Target, a SET domain-containing protein from Gammaproteobacteria: MDVDDFLLLPINGFIFISKSNIHGMGLFCKKKINSGVNLGPALFSNQISHQYKEYLSDDYSSLFESNDGSKSYNQIIGARYANHSRIGNVALLLPHPSSIIEMIATKDIHPGDEICGDYRPFYSYMNVDFPSFL

Starting design, a minibinder of 65 residues: SDLFNNMSLEGQLEDLEDGLEDLEKLEEAIESGDEDFPYSLSDIKKMKKLVKRRIKKVKKAIAAQ

Predicted starting complex, target first:
């Protein structure tokens, strides 16, 4: 696996993890990311997640399962720290059907900006209740 | 991604070394208790392993020029 394709791993000088302005730890921009840039894989289906284990978050909250058990995904490490905001600068590219869900910049993201996504469409896709803090 | 592919090997190395420094500082802050969030430590250690492996690859490629 070539890590150069995974911008959501905070190893390539484009993003970093730090204390969030929103909640806990967050993901931040270090070098400008233009609107429309694909940041690469964010979530991996459980069926293939073992192939990517070294890139996945160890936090058990990085695992998402639908109520009926039909869908299960694990987060790449960087995506685990990209907090929710209704006014976000990234979005998940929701699949039909897909084993890998990618994230795309929806705005220009400048150095120092916190990277945030509106994850309500993902929770609807998973058919799970929205967390109360959304 | 095109962002990383457009950089010279020396530029890639500089960015990877900056990334490693960021991870080391964050790890130290968490371990010293300056940050209140220990569950991210495992993820940080995994990322340090990945970036160190990538730095070795890039240094080898530079030396082969």
């Amino acid at each position: 696996m070539d890590v150069d394709d995974f911008l959501l791993l905070p190893i390539n000088g484009f993003i970093f993890i730090s204390k969030s302005n929103i909640h806990g730890m967050g993901l931040f921009c270090k070098k400008k990311i233009n609107s429309g840039v694909n940041l690469g894989p964010a979530l991996f289906s459980n069926q293939i997640s073992h192939q990517y284990k070294e890139y996945l978050s160890d936090d058990y909250s990085s695992l998402f399962e639908s109520n009926d058990g039909s869908k299960s995904y694990n987060q790449i490490i960087g995506a685990r720290y990209a907090n929710h905001s209704r006014i976000g600068n990234v979005a998940l590219l929701l699949p039909h059907p897909s084993s890998i869900i990618e994230m795309i910049a929806t705005k220009d993201i400048h150095p120092g900006d916190e990277i945030c996504g509106d994850y309500r469409p993902f929770y609807s896709y998973m058919n799970v209740d929205f967390p109360s803090f959304l | 991604s095109d962002l990383f592919n457009n950089m010279s090997l020396e530029g890639q190395l500089e960015d990877l070394e900056d990334g490693l420094e960021d991870l080391e500082k964050l790890e130290e802050a968490i371990e010293s208790g300056d940050e209140d969030f220990p569950y991210s430590l495992s993820d940080i250690k995994k990322m340090k392993k990945l970036v160190k492996r990538r730095i070795k690859k890039v240094k080898k490629a530079i030396a082969a020029q």

The site combines a hydrophobic stretch (target Leu9, Pro10, Ile11, Ile17, Met25 and Ile77) with polar borders. The starting binder's second helix lays Met47 on this stretch and sets Asp43 and Lys46 against the target loop around Ser57 and Asp58. Its first helix pairs acidic side chains with target Lys30 and Lys31, and its N-terminal loop lies by target Asn12 and Phe14. Every structure and binding outcome described here is computed, not measured.

What happens when the starting design takes D18E and V51A?

Prediction: The candidate ranks about the same and is not kept. Binder Glu18 forms a salt bridge with target Lys30, which the shorter aspartate only grazes, and binder Ala51 rests against target Ile11 as valine does. The added charge pair brings no evident net gain.

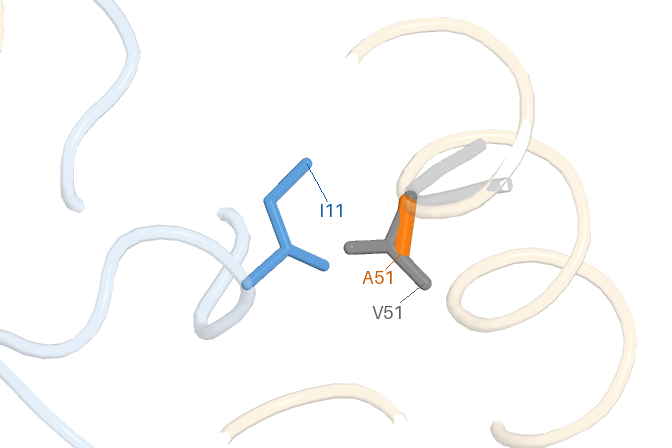
V51A beside target Ile11, with the old side chain in gray, the new one in orange and the target in blue. The close-ups each come from a single predicted structure, whose polar contacts are dashed; the text counts only contacts that most of the models share.

How do D2N and S40I compare with the start?

Prediction: They leave the ranking essentially unchanged, so the start remains the current lead. Binder Ile40 keeps serine's contact with target Tyr81 and extends to Met25, while binder Asn2 just brushes target Asp5. Binder Asp43 loses some contact with the target loop, which may offset the extra packing.

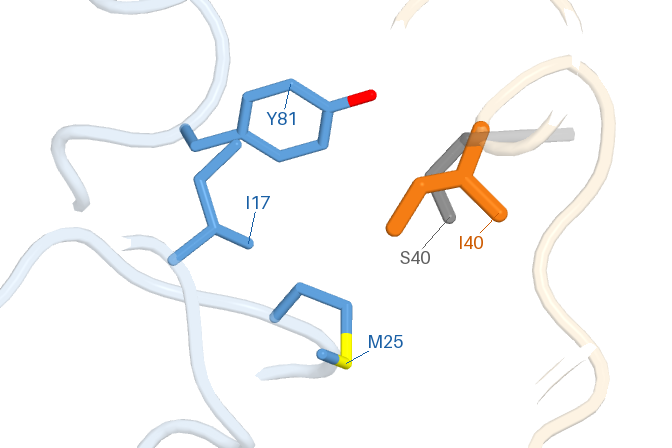
S40I with target Ile17, Met25 and Tyr81.

What do D43V and K46Y do?

Prediction: This candidate is far inferior by the score. In the current lead, binder Asp43 hydrogen-bonds to target Ser57, Tyr81 and the Asp58 backbone. Binder Lys46 bonds to the backbone of target Lys53 and Leu56 and pairs with Asp58. Valine and tyrosine probably cannot sustain that network, but the candidate cannot be placed reliably, so its contacts are unknown.

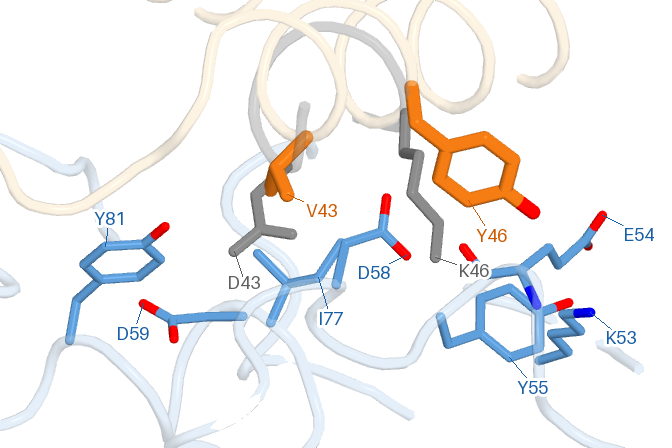
K46Y and D43V laid onto the earlier design's pose, near target Lys53, Asp58, Ile77 and Tyr81.

How does a candidate with L26F and Y39T fare?

Prediction: It ranks worse. Binder Phe26 covers target Ile17 and Met25, just as leucine does. Binder Thr39 hydrogen-bonds to target Tyr81, whereas tyrosine only skims target Asp59 and Arg80. These contacts do not explain the decline.

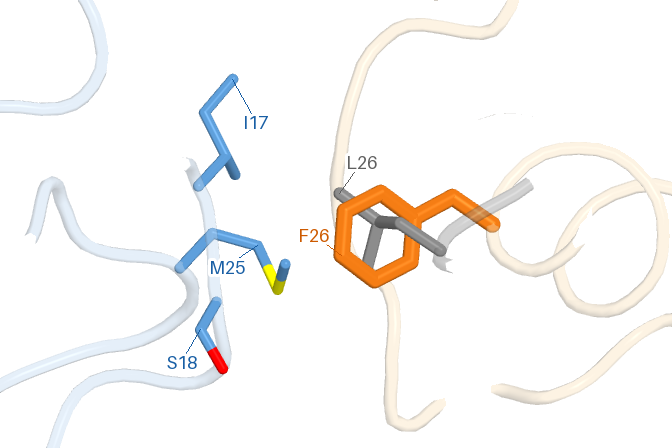
L26F with target Ile17, Ser18 and Met25.

What comes of pairing D15N with V51A?

Prediction: The candidate is expected to be a stronger binder and becomes the current lead, carrying both mutations forward. Binder Asn15 trades aspartate's salt bridge with target Lys31 for packing against Gly13. Binder Ala51 still meets target Ile11, and binder Met7 gains contact with target Phe14 and Lys31. Since V51A brings no gain alongside D18E, removing the charge at position 15 may be what helps, though neither mutation is tested alone.

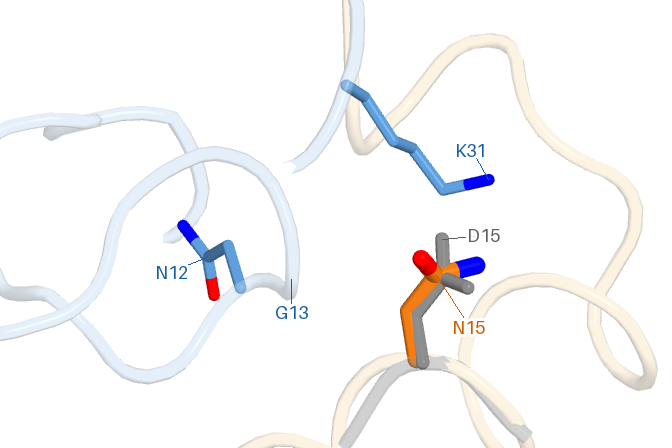
D15N with target Asn12, Gly13 and Lys31.

Where do D22V and L50F stand against this new lead?

Prediction: They rank far worse. Binder Val22 cannot make aspartate's salt bridge with target Lys30 and hardly reaches the target. Binder Phe50 retains leucine's contacts with target Ile11 and Tyr55 and adds Val3. The lost charge pair is a plausible cause, though the bulkier ring may contribute.

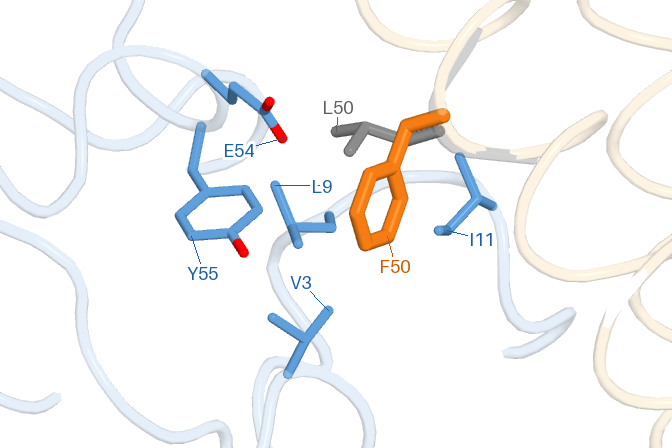
L50F among target Val3, Leu9, Ile11, Glu54 and Tyr55.

What is the effect of L16Q and L23I in the first helix?

Prediction: A weaker binder is expected. Binder Gln16 exchanges leucine's packing against target Ile11 for a hydrogen bond to its backbone and contact with Asn12. Binder Ile23 meets target Ile11 more fully than leucine does. The new hydrogen bond may not repay the cost of drawing a polar group out of water.

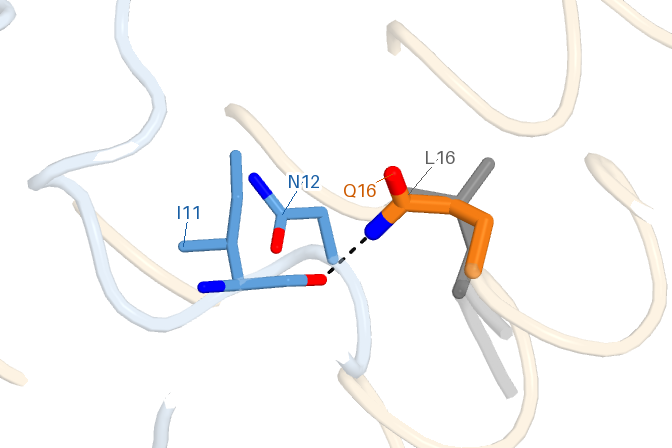
L16Q beside target Ile11 and Asn12.

How does the current lead respond to F4Y and D22L?

Prediction: The result is inferior by the score. Binder Tyr4, in the N-terminal loop, keeps phenylalanine's contact with target Asn12 and adds Asp4. Binder Leu22 lies against target Lys30 but cannot pair with its charge, again suggesting that aspartate's salt bridge matters.

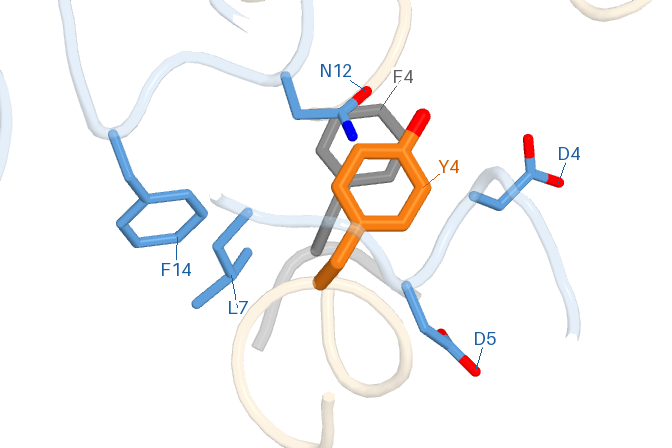
F4Y with target Asp4, Asp5, Leu7, Asn12 and Phe14.

What about N5Y together with L23K?

Prediction: This pair ranks worse. Binder Tyr5 keeps asparagine's hydrogen bond to target Asp5 but drops the one to target Asp2. Binder Lys23 bonds to the backbone of target Pro10 and leans on Ile11, both of which leucine only grazes. A charge beside these hydrophobic residues may be costly, as may the lost bond.

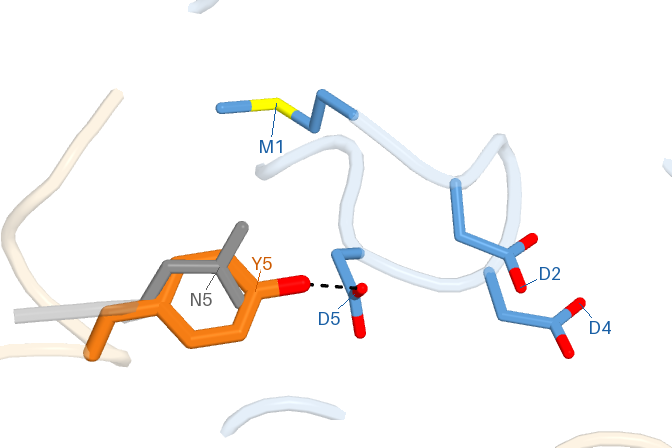
N5Y with target Met1, Asp2, Asp4 and Asp5.

Where do D2F and Y39H leave the design?

Prediction: It is about level with the current lead, which stays. D2F removes a negative charge near target Asp5, while Y39H gives up packing against target Met25. Neither new side chain holds a lasting contact, so the effects may cancel or both be small.

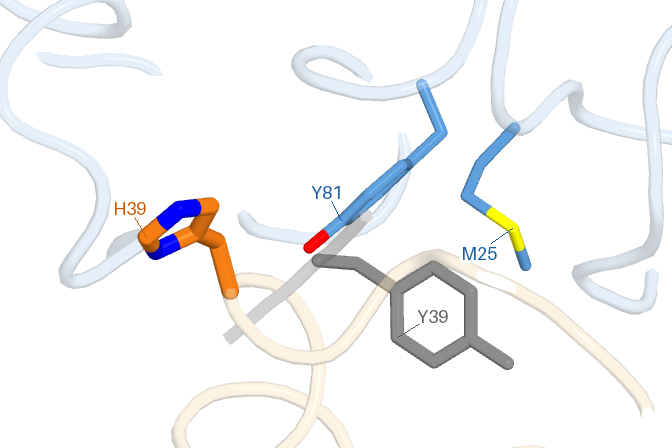
Y39H with target Met25 and Tyr81.

What follows from N15R and M47A?

Prediction: The ranking hardly moves, and neither mutation is kept. Binder Arg15 lies against the like-charged target Lys31, whereas asparagine touches Gly13. Binder Ala47 loses most of methionine's packing with target Pro10, Ile11 and Ile77. A new salt bridge from binder Asp18 to target Lys30 may compensate, but the contacts leave this tolerance largely unexplained.

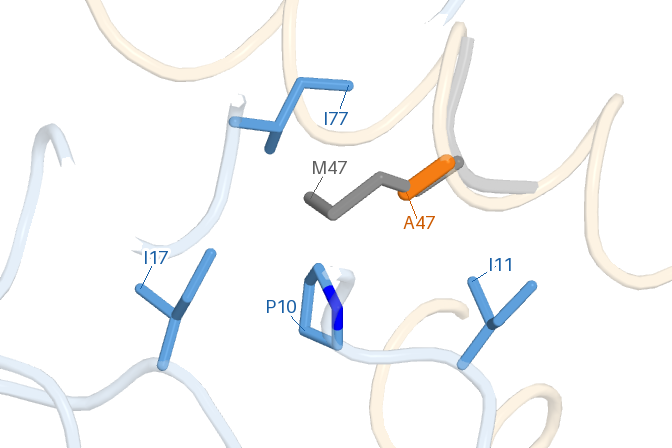
M47A among target Pro10, Ile11, Ile17 and Ile77.

How do L3A and D22E turn out?

Prediction: The candidate is expected to be a much weaker binder. Binder Ala3 still touches target Phe14 but lacks leucine's reach to Leu7. Binder Glu22 keeps the negative charge yet loses the salt bridge with target Lys30, suggesting that side-chain length matters here too. Either loss could drive the drop.

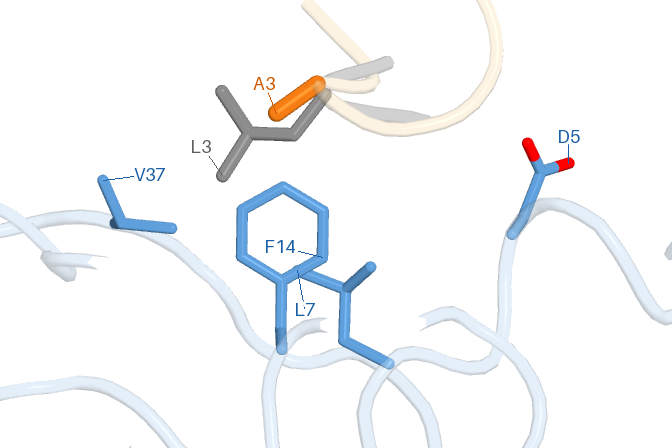
L3A with target Asp5, Leu7, Phe14 and Val37.

What changes with F4L and G19N?

Prediction: By the score, this candidate is inferior. Binder Leu4 stays against target Asn12 and adds Phe14. Binder Asn19 packs against target Ile11 and bonds to its backbone, where glycine scarcely makes contact. Binder Asn5 loses its hydrogen bond to target Asp5, so a disturbed N-terminal loop may outweigh these gains.

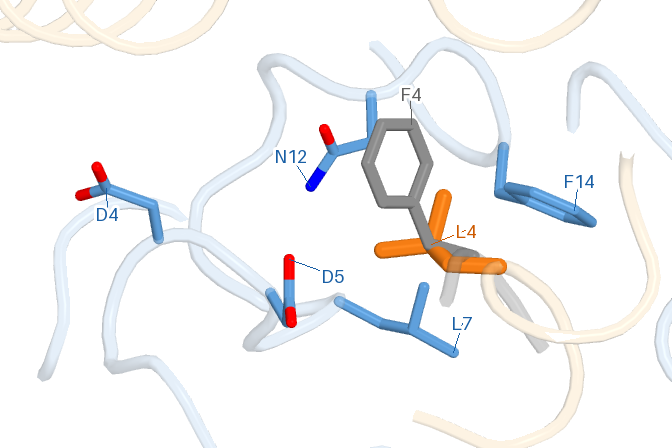
F4L with target Asp4, Asp5, Leu7, Asn12 and Phe14.

How does the combination of S1R and K46F rank?

Prediction: It ranks worse than the current lead. Binder Arg1 loses serine's backbone hydrogen bond with target Asn38. Binder Phe46 sits against target Glu54, Tyr55 and Ile77, but forfeits lysine's bonds to the target backbone and its salt bridge with Asp58. As with K46Y, a ring seems a poor substitute for the charged amine.

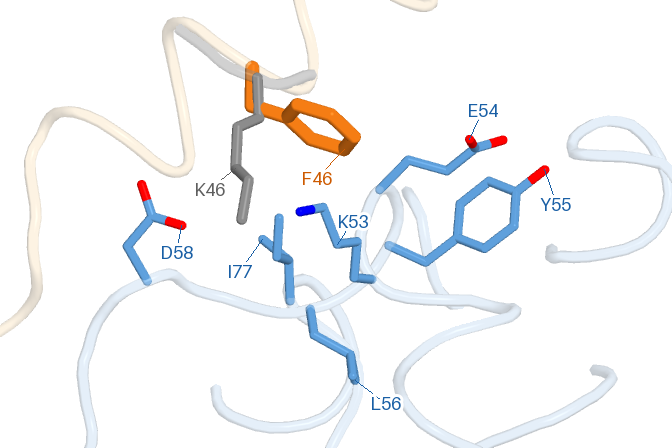
K46F with target Lys53, Glu54, Tyr55, Leu56, Asp58 and Ile77.

What happens with F37A and R54A?

Prediction: The candidate is superior by the score and becomes the current lead, keeping both mutations. Binder Ala37, in the loop between the helices, retains phenylalanine's contact with target Met25 but not Lys19. Binder Ala54 gives up arginine's salt bridge with target Asp4. Meanwhile, binder Asn15 and Leu16 engage target Asn12, and binder Leu50 reaches target Leu9. Smaller side chains may let the helices settle more favorably, though the two effects cannot be separated.

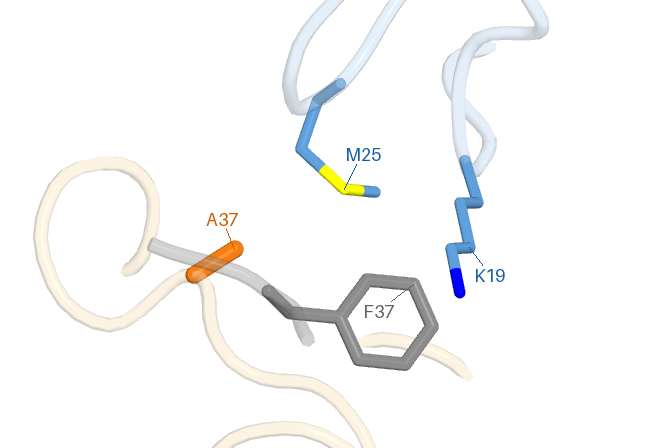
F37A beside target Lys19 and Met25.

What do E35M and D43L do to this lead?

Prediction: The candidate ranks far worse. Binder Met35 has no stable contact, where glutamate only brushes target Lys19 and Met25. Binder Leu43 still packs against target Ile77 and Tyr81 but loses aspartate's hydrogen bonds to Ser57, Tyr81 and the Asp58 backbone. That loss is the likelier cause, consistent with the candidate carrying D43V.

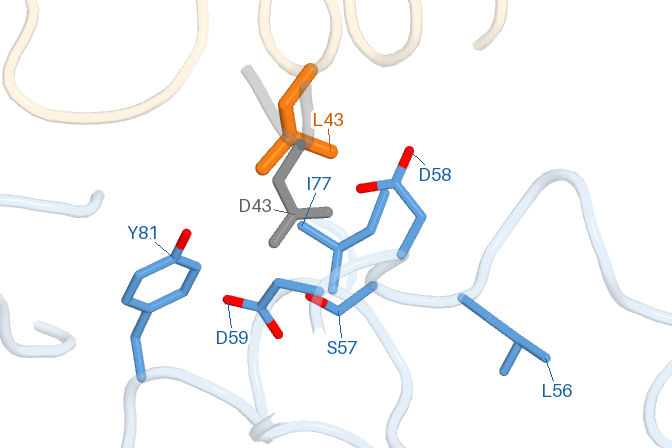
D43L with target Ser57, Asp58, Ile77 and Tyr81.

The best design overall carries D15N, F37A, V51A and R54A, ranks far better than the start and has a confidently predicted interface.

Its sequence: SDLFNNMSLEGQLENLEDGLEDLEKLEEAIESGDEDAPYSLSDIKKMKKLAKRAIKKVKKAIAAQ

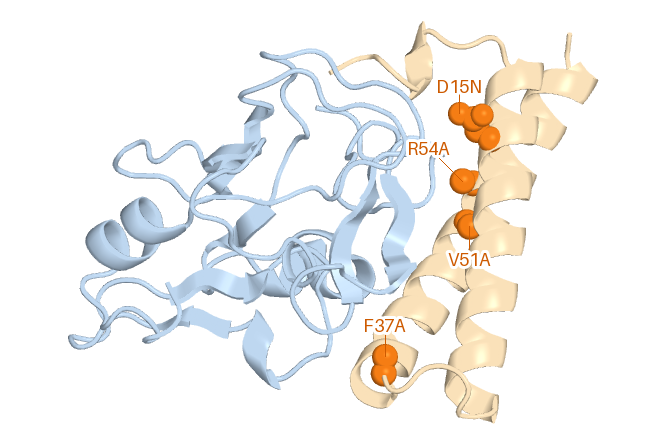
The whole final complex, with the target in pale blue, the binder in pale orange and the side chains changed from the start as orange spheres.

What does this target want from a binder?

The predictions favor well-placed polar anchors around a hydrophobic center, although paired mutations make each assignment an inference. Binder Asp43 and Lys46 supply hydrogen bonds in and around the target's Asp58 loop, and binder Asp22 offers a short acidic side chain to target Lys30. Every candidate replacing any of these ranks worse.

Between the anchors, binder Leu26, Met47 and Leu50 cover hydrophobic target surface, though alanine at 47 is tolerated alongside N15R. The favored design retains binder Leu3, Phe4 and Asn5 against target Phe14, Asn12 and Asp5. It has a neutral amide at position 15 and small side chains at 37, 51 and 54.

The predictions disfavor hydrophobic replacements at binder positions 22 and 43, aromatic rings at 46, and possibly even glutamate at 22. They also suggest caution with polar side chains at binder positions 16, 19 and 23, where new hydrogen bonds to the backbone of target Pro10 or Ile11 accompany weaker predicted binding.